# Side-chain swaps in a minibinder against a bacterial PF04255 family protein

The binder covered a largely helical face of its target, a bacterial PF04255 family protein. Leucine, isoleucine and valine side chains ran along this face, interspersed with serines and glycines and bordered by charged residues. The 86-residue minibinder lay against it with its first and third helices and an adjoining loop.

Target sequence: MEYISRLSSSPDVLLGKPVIKNTRITVELILERLGDGMSIEEILEATPNIKREDVLACISYSSDVVAKESLLAS

Starting binder: SSLRERARRFFDLFMKFAERWMPELAREYKRRLAEAEARGGDPAALERIYRSLFQDVKEFLEEYGDGPAEGAEEFAKAALARLRAQ

Co-folded model of the target and the binder:
């Protein structure tokens, strides 16, 4: 998956929360900005050092989270 | 349960986006979610609903993410038609 190359997680960074590689910007922060109604252009303006592909990667990661939750079944 | 909480959190965030930019599509996703939950909330059914919404939002952002949402109504109509044809 292309998003894997753009995201990382490490126990030493934000308690292992996934972030955009080489930043401290979490996937959740990007999704919160989308949920606030920001366009990708607005997100990129507010969040220097990330690219359009990084925002799309956050969405792809979200799909994998849902797939893994479904397999584990609550 | 942490993974389930994260999945639900992500869904809620994408629904906020859809409600703002594609309200008729968002209403359809809410209806489908309610139907799946009334049938017991089967994880596979919920996964299909969540991933479908995420894909619609991703495609919307790929096409309209750099500018005003002038095409949002047209995109939403097409997405809604595809969803209803399933």
């Amino acid at each position: 998956m292309e998003y894997i190359s753009r995201l990382s997680s490490s126990p030493d960074v934000l308690l292992g929360k996934p972030v955009i590689k080489n930043t401290r910007i979490t996937v959740e922060l990007i999704l919160e900005r989308l949920g606030d109604g920001m366009s990708i252009e607005e997100i990129l303006e507010a969040t220097p050092n990330i690219k359009r592909e990084d925002v799309l990667a956050c969405i792809s990661y979200s799909s994998d989270v849902v797939a893994k939750e479904s397999l584990l079944a609550s | 349960s942490s993974l389930r909480e994260r999945a639900r959190r992500f869904f809620d965030l994408f629904m906020k986006f859809a409600e703002r930019w594609m309200p008729e599509l968002a209403r359809e996703y809410k209806r489908r979610l309610a139907e799946a939950e009334a049938r017991g909330g089967d994880p596979a059914a919920l996964e299909r609903i969540y991933r479908s919404l995420f894909q619609d939002v991703k495609e919307f952002l790929e096409e309209y993410g750099d500018g005003p949402a002038e095409g949002a109504e047209e995109f939403a109509k097409a997405a809604l038609a595809r969803l209803r044809a399933q």

All the complexes were modelled, so structures and binding outcomes alike were predictions rather than measurements. Each round was built on and compared with the baseline, meaning the best design so far.

## Round 1: Arginine in place of Glu62

Binder Glu62, in helix 3, rested on target Leu56 and hydrogen-bonded through its backbone to target Arg52. The binder was given arginine here, and the predicted result was no net effect on binding.

The arginine only grazed those two residues, suggesting that the glutamate's contacts had contributed little. The starting design remained the baseline.

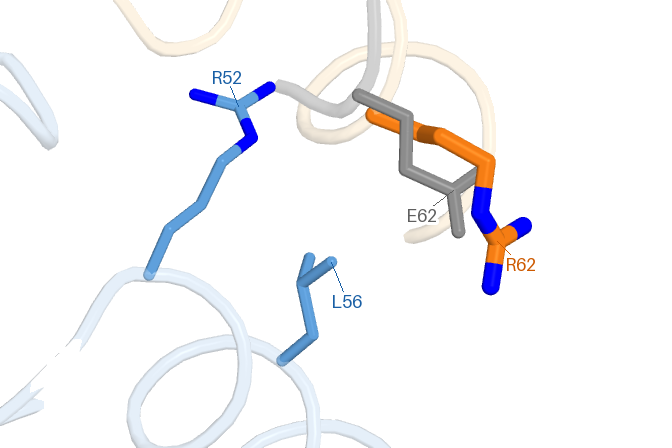
Arginine in place of binder Glu62, with the old side chain gray, the new one orange, and target Arg52 and Leu56 blue. Each close-up shows one of several predicted models, with close polar atoms joined by dashes; the text goes by what most predictions agree on, which may be fewer bonds.

## Round 2: Lysine in place of Leu3

Binder Leu3, early in helix 1, just brushed target Val65, Glu69 and Leu72. The complex bearing lysine was predicted to be looser than the baseline.

Lys3 settled against target Glu69, while binder Arg4 and Ala7 lost their contact with it and binder Phe10 left target Glu28. The lysine may have displaced more than it supplied, and it was dropped.

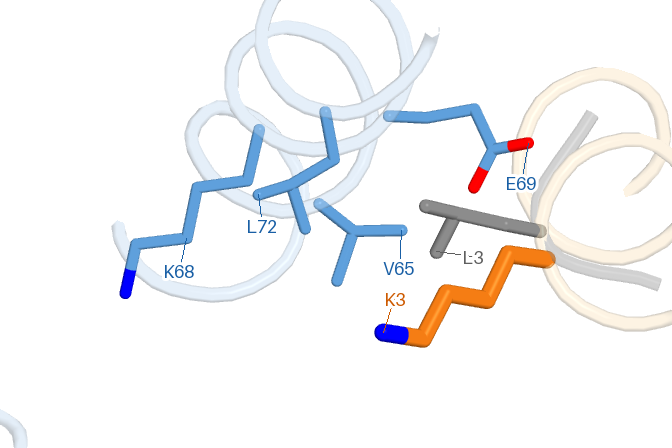
Lysine in place of binder Leu3, with target Val65, Lys68, Glu69 and Leu72.

## Round 3: Valine in place of Leu13, arginine in place of Lys58

Binder Leu13, in helix 1, lay on target Leu31 and Glu32, and binder Lys58, in helix 3, leaned on target Ile59. In the model, this pair of swaps seemed to hurt binding.

Val13 touched target Leu31, Leu34 and Gly35, while Arg58 made a salt bridge to target Glu2 and a hydrogen bond to target Ser60. However, binder Arg6 and Phe10 both lost target Tyr61, and binder Arg9 lost its salt bridge to target Glu32. These losses may have outweighed the gains, though neither swap could be blamed alone. Neither was kept.

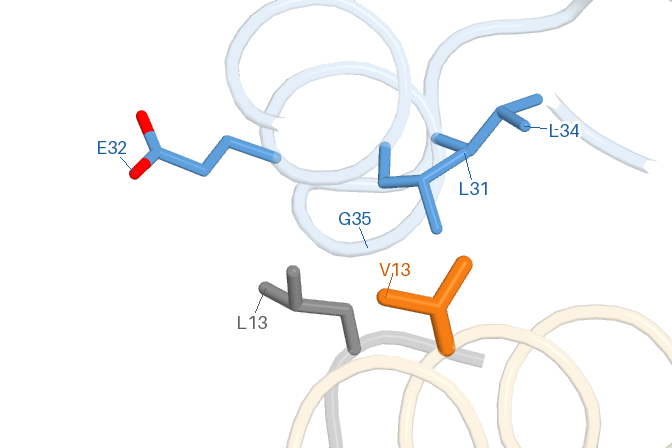
Valine in place of binder Leu13, with target Leu31, Glu32, Leu34 and Gly35.

## Round 4: Arginine in place of Leu3

The binder was changed again at Leu3, which skimmed target Val65, Glu69 and Leu72. With arginine there, no net change in predicted binding followed.

Arg3 formed a salt bridge with target Glu69, but the links from binder Arg6 to target Tyr61 and binder Arg9 to target Glu32 disappeared. The trade was apparently even, and leucine stayed.

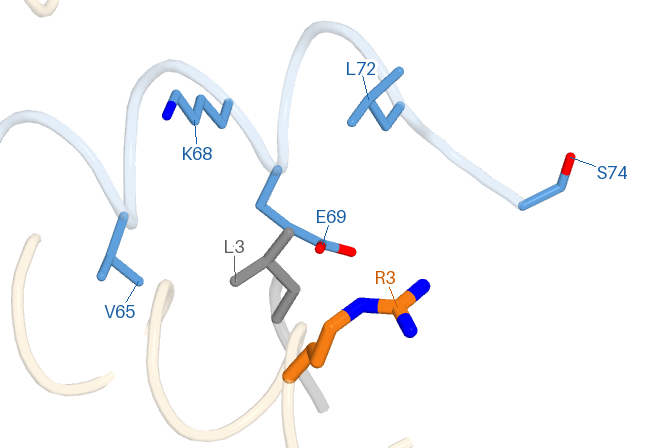
Arginine in place of binder Leu3, with target Val65, Lys68, Glu69, Leu72 and Ser74.

## Round 5: Serine in place of Leu3, threonine in place of Phe10

Whereas binder Leu3 hardly reached the target, Phe10 of the same helix nestled among target Glu28, Leu31, Tyr61, Ser62 and Val65. The complex with both swaps was predicted to be far looser than the baseline.

Ser3 grazed target Glu69, Thr10 reached only target Leu31 and Val66, and binder Arg6 lost target Tyr61 and Val65. Threonine cannot fill the space of a phenyl ring, which made it the likelier culprit, although it was never tried alone. Both swaps were discarded.

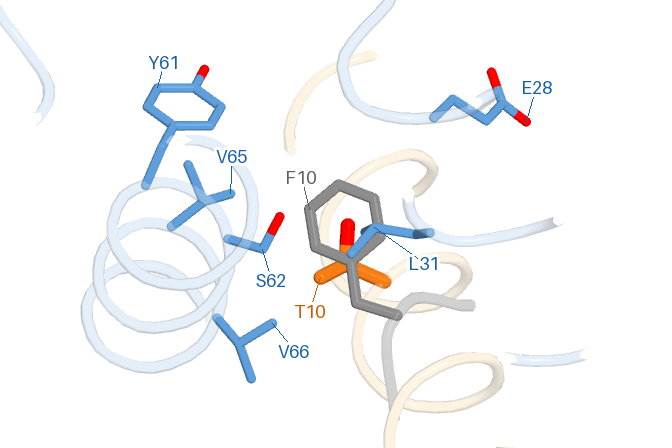
Threonine in place of binder Phe10, with target Glu28, Leu31, Tyr61, Ser62, Val65 and Val66.

## Round 6: Isoleucine in place of Phe17

Binder Phe17, farther along helix 1, rested on target Leu34. Isoleucine here seemed to help predicted binding greatly.

Ile17 fitted against target Leu31, Leu34 and Gly35. Binder Trp21 gained a hydrogen bond to the backbone of target Leu34, although binder Arg6 lost its bond to target Tyr61. Glycine leaves a shallow patch on a helix, and the compact isoleucine probably approached it more closely than the rigid ring could. This design became the baseline.

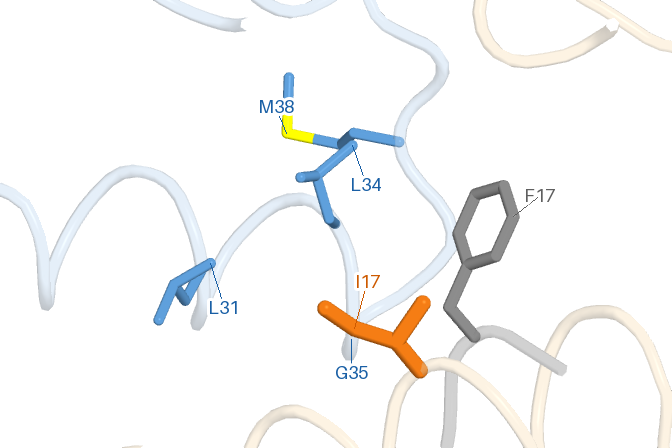
Isoleucine in place of binder Phe17, with target Leu31, Leu34, Gly35 and Met38.

## Round 7: Tyrosine in place of Phe54, leucine in place of Asp66

Binder Phe54, in helix 3, touched target Val66. Binder Asp66, in the following loop, formed a salt bridge with target Arg52 and a backbone hydrogen bond to target Ser39. The binder received both swaps, and predicted binding was impaired.

Tyr54 touched target Val66 and Ala67, and Leu66 met target Leu34 and Ser39. The salt bridge was gone, as were backbone hydrogen bonds from binder Glu62 to target Arg52 and binder Gly65 to target Ile40. New contacts early in helix 1 apparently could not make up for the loop's lost polar attachments. The pair was rejected.

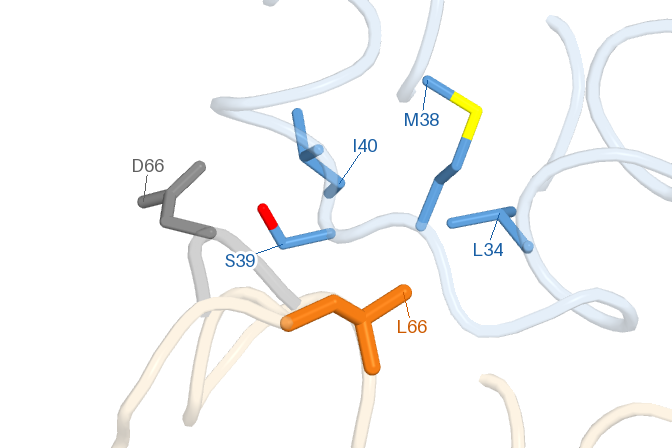
Leucine in place of binder Asp66, with the old binder laid onto the new pose beside target Leu34, Met38, Ser39 and Ile40.

## Round 8: Glutamate in place of Leu13

Binder Leu13 now lay across target Glu28, Leu31 and Glu32. The modelled complex with glutamate was likely looser than the baseline.

Glu13 still touched target Leu31 and Glu32 but brought its negative charge near target Asp36, and binder Ile17 lost target Leu31 and Gly35. Repulsion from this acidic stretch plausibly disturbed the neighbouring packing. Leucine was retained.

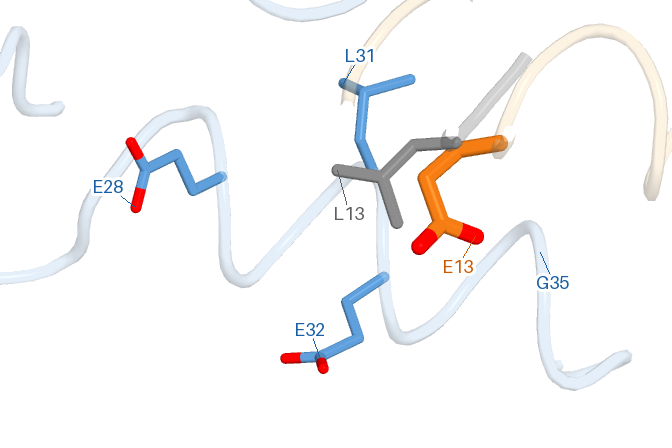
Glutamate in place of binder Leu13, with target Glu28, Leu31, Glu32 and Gly35.

## Round 9: Aspartate in place of Leu46

Binder Leu46, in helix 3, had no lasting contact with the target. Aspartate here seemed not to matter for predicted binding.

Asp46 likewise stayed out of the interface, which probably explained the tolerance. A salt bridge appeared between binder Arg4 and target Glu69 without evident benefit, and the baseline stood.

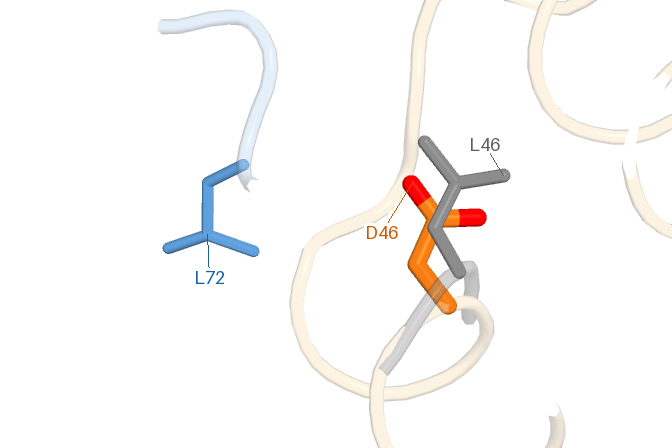
Aspartate in place of binder Leu46, with target Leu72.

## Round 10: Phenylalanine in place of Leu13

The binder was given phenylalanine where Leu13 met target Glu28, Leu31 and Glu32. What followed was weaker predicted binding.

The ring touched the same residues, and binder Arg6 even regained its hydrogen bond to target Tyr61, so the contacts did not explain the loss. The extra bulk may have fitted poorly, and the swap was dropped.

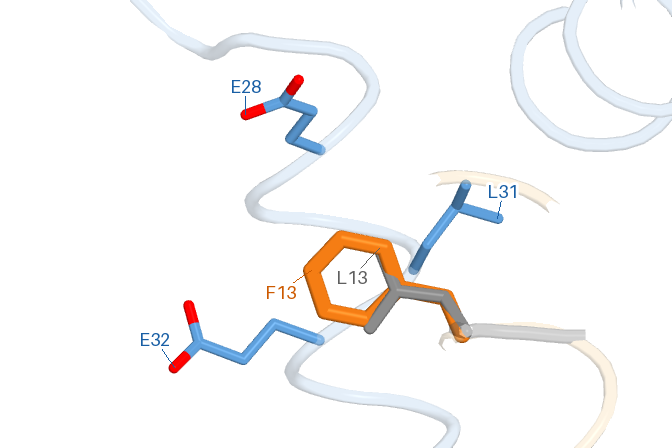
Phenylalanine in place of binder Leu13, with target Glu28, Leu31 and Glu32.

## Round 11: Tyrosine in place of Phe54

Binder Phe54, resting on target Val66, was now swapped alone. The complex bearing tyrosine was predicted to be about as tight as the baseline.

Tyr54 kept that contact, and its hydroxyl found no target partner. Binder Arg6 regained target Tyr61, while binder Phe10 and Phe14 lost target Glu28 and Ile59, respectively. Tyrosine was not kept, but its neutrality pointed to leucine in place of Asp66 as the likely cause of the setback in round 7.

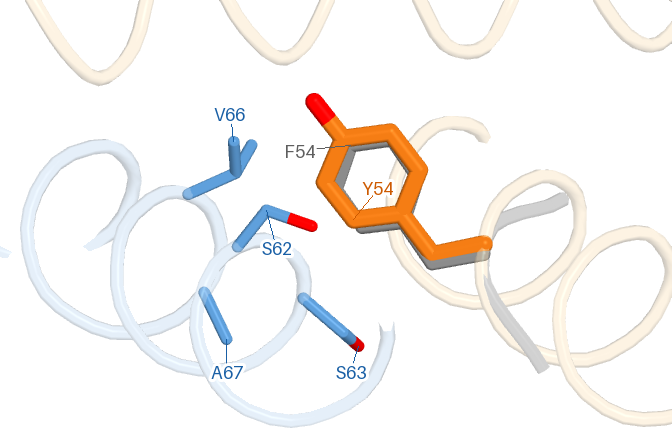
Tyrosine in place of binder Phe54, with target Ser62, Ser63, Val66 and Ala67.

## Round 12: Arginine in place of Glu47, valine in place of Phe54

In binder helix 3, Glu47 scarcely reached target Ala67, while Phe54 lay on target Val66. Together, these swaps seemed to help predicted binding.

Val54 sat against target Ser63 and Val66, and Arg47 only skimmed target Glu69 and Ser70. Binder Arg8 and Phe11 picked up target Leu72 and binder Arg6 regained target Tyr61, though binder Phe14 lost target Ile59. The smaller valine may have let the target's tail settle closer, or the charge reversal may have suited target Glu69. Their contributions were not separated, and both entered the baseline.

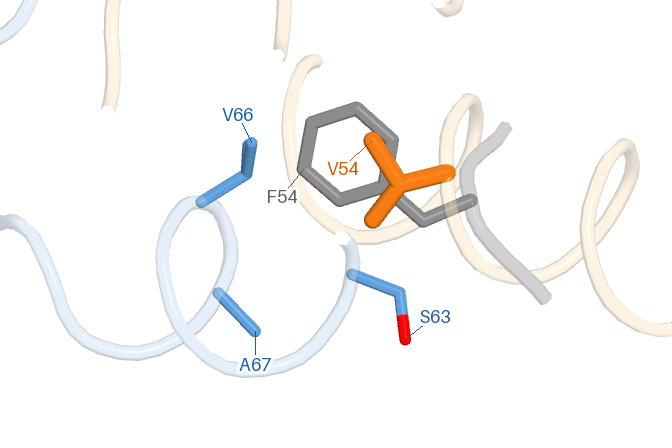
Valine in place of binder Phe54, with target Ser63, Val66 and Ala67.

## Round 13: Tyrosine in place of Phe14, phenylalanine in place of Leu61

Binder Phe14, in helix 1, covered target Ser62 and Ser63, and binder Leu61, in helix 3, touched target Leu34 and Ile59. Changing both had no net effect on predicted binding.

Tyr14 reached target Leu31 and hydrogen-bonded to target Ser62 and the backbones of target Ile59 and Ser63, while Phe61 added target Ile40. Burying a hydroxyl costs it its bonds to water, which may have cancelled the gain. The baseline was unchanged.

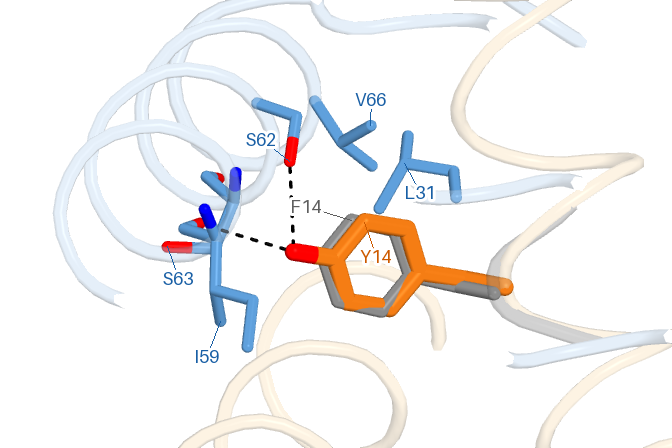
Tyrosine in place of binder Phe14, with target Leu31, Ile59, Ser62, Ser63 and Val66.

## Round 14: Methionine in place of Arg51

Binder Arg51, in helix 3, lay against target Ala67 and hydrogen-bonded to its backbone. The modelled complex with methionine was likely no tighter or looser than the baseline.

Met51 preserved the packing without the hydrogen bond, suggesting that the bond was worth little. Arginine stayed.

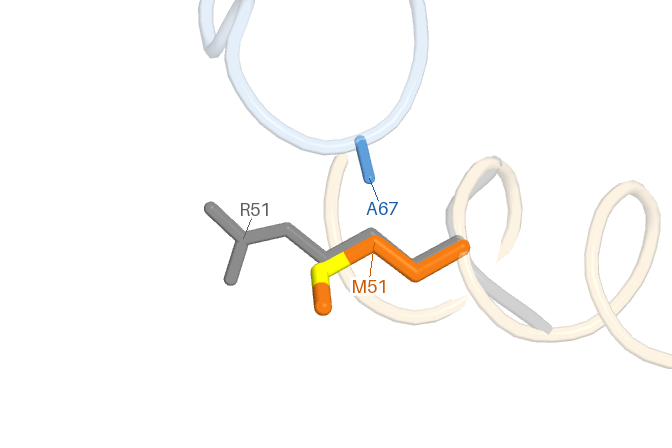
Methionine in place of binder Arg51, with target Ala67.

## Round 15: Tyrosine in place of Phe14

Binder Phe14, over target Ser62 and Ser63, was next swapped by itself. Tyrosine seemed to make no difference to predicted binding.

Tyr14 again reached target Leu31 and bonded to target Ser62 and the backbone of target Ile59, while binder Lys58 lost target Ser60. The new bonds probably just repaid the cost of shedding water, and the swap was not kept.

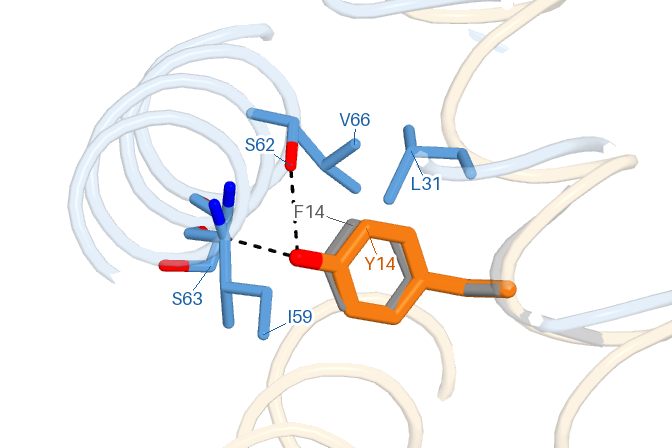
Tyrosine in place of binder Phe14, shown among target Leu31, Ile59, Ser62, Ser63 and Val66.

## Round 16: Alanine in place of Leu13, phenylalanine in place of Leu61

Binder Leu13 spanned target Glu28, Leu31 and Glu32, and binder Leu61 met target Leu34 and Ile59. The binder took both swaps, and its predicted binding stayed about level.

Ala13 held only target Leu31, and binder Arg9 lost its packing against target Glu28. Phe61 again added target Ile40, while binder Phe14, Arg20 and Pro68 gained target Ile59, Gly35 and Ser39, respectively. Either alanine was tolerated or these gains masked its cost. Neither swap was carried forward.

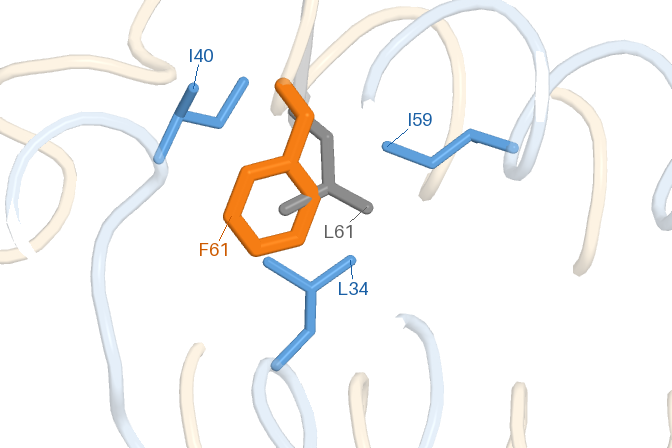
Phenylalanine in place of binder Leu61, with target Leu34, Ile40 and Ile59.

## Round 17: Leucine in place of Phe14

The ring of binder Phe14 lay on target Ser62 and Ser63. With leucine there, the complex was predicted to be about as tight as the baseline.

Leu14 touched only target Ser62, and binder Arg8 lost its packing against target Leu72. The site apparently did not require an aromatic ring, but phenylalanine was retained.

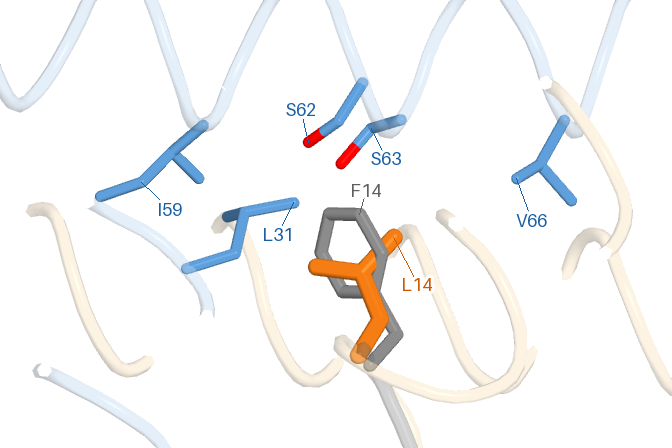
Leucine in place of binder Phe14, with target Leu31, Ile59, Ser62, Ser63 and Val66.

## Isoleucine, arginine and valine in place of Phe17, Glu47 and Phe54

The best design of the series was that of round 12, which carried these three swaps and was predicted to bind far better than the start.

Final binder: SSLRERARRFFDLFMKIAERWMPELAREYKRRLAEAEARGGDPAALRRIYRSLVQDVKEFLEEYGDGPAEGAEEFAKAALARLRAQ

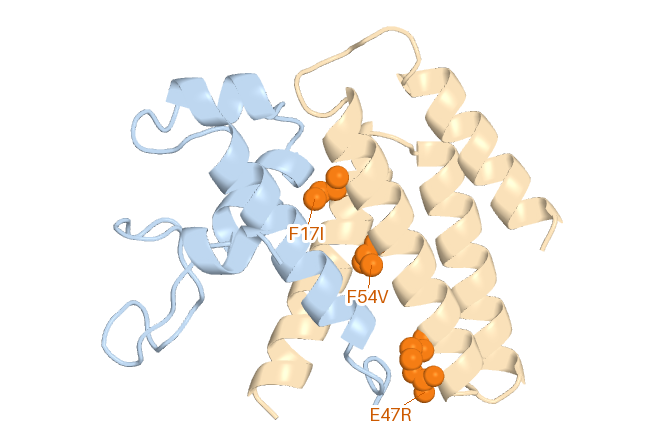
The whole final complex, with the target pale blue, the binder pale orange and the side chains that differ from the start as orange spheres.

## What this target wanted from a binder

The predictions favored a hydrophobic stripe along binder helix 1, sized to the surface around target Leu31. The clearest preference was for compact isoleucine at binder position 17, against target Leu31, Leu34 and Gly35. Binder position 10 appeared to need a large ring beside target Tyr61 and Val65. Leucine suited binder position 13, while position 14 accepted phenylalanine, tyrosine or leucine.

On binder helix 3, the predictions favored valine at 54 together with arginine at 47, in a complex where helix 1 also engaged target Leu72. Binder positions 46, 51, 61 and 62 appeared tolerant of the swaps tried. In the binder's loop, Asp66 was best left paired with target Arg52, beside the backbone bond from binder Gly65 to target Ile40.

The binder changes to avoid, by these predictions, were glutamate or phenylalanine at 13, lysine at 3 and, on the evidence of paired swaps, a small residue at 10, leucine at 66, and valine at 13 combined with arginine at 58. Added hydrogen bonds and salt bridges did not reliably improve predicted binding, which seemed to depend more on how closely the nonpolar side chains fitted.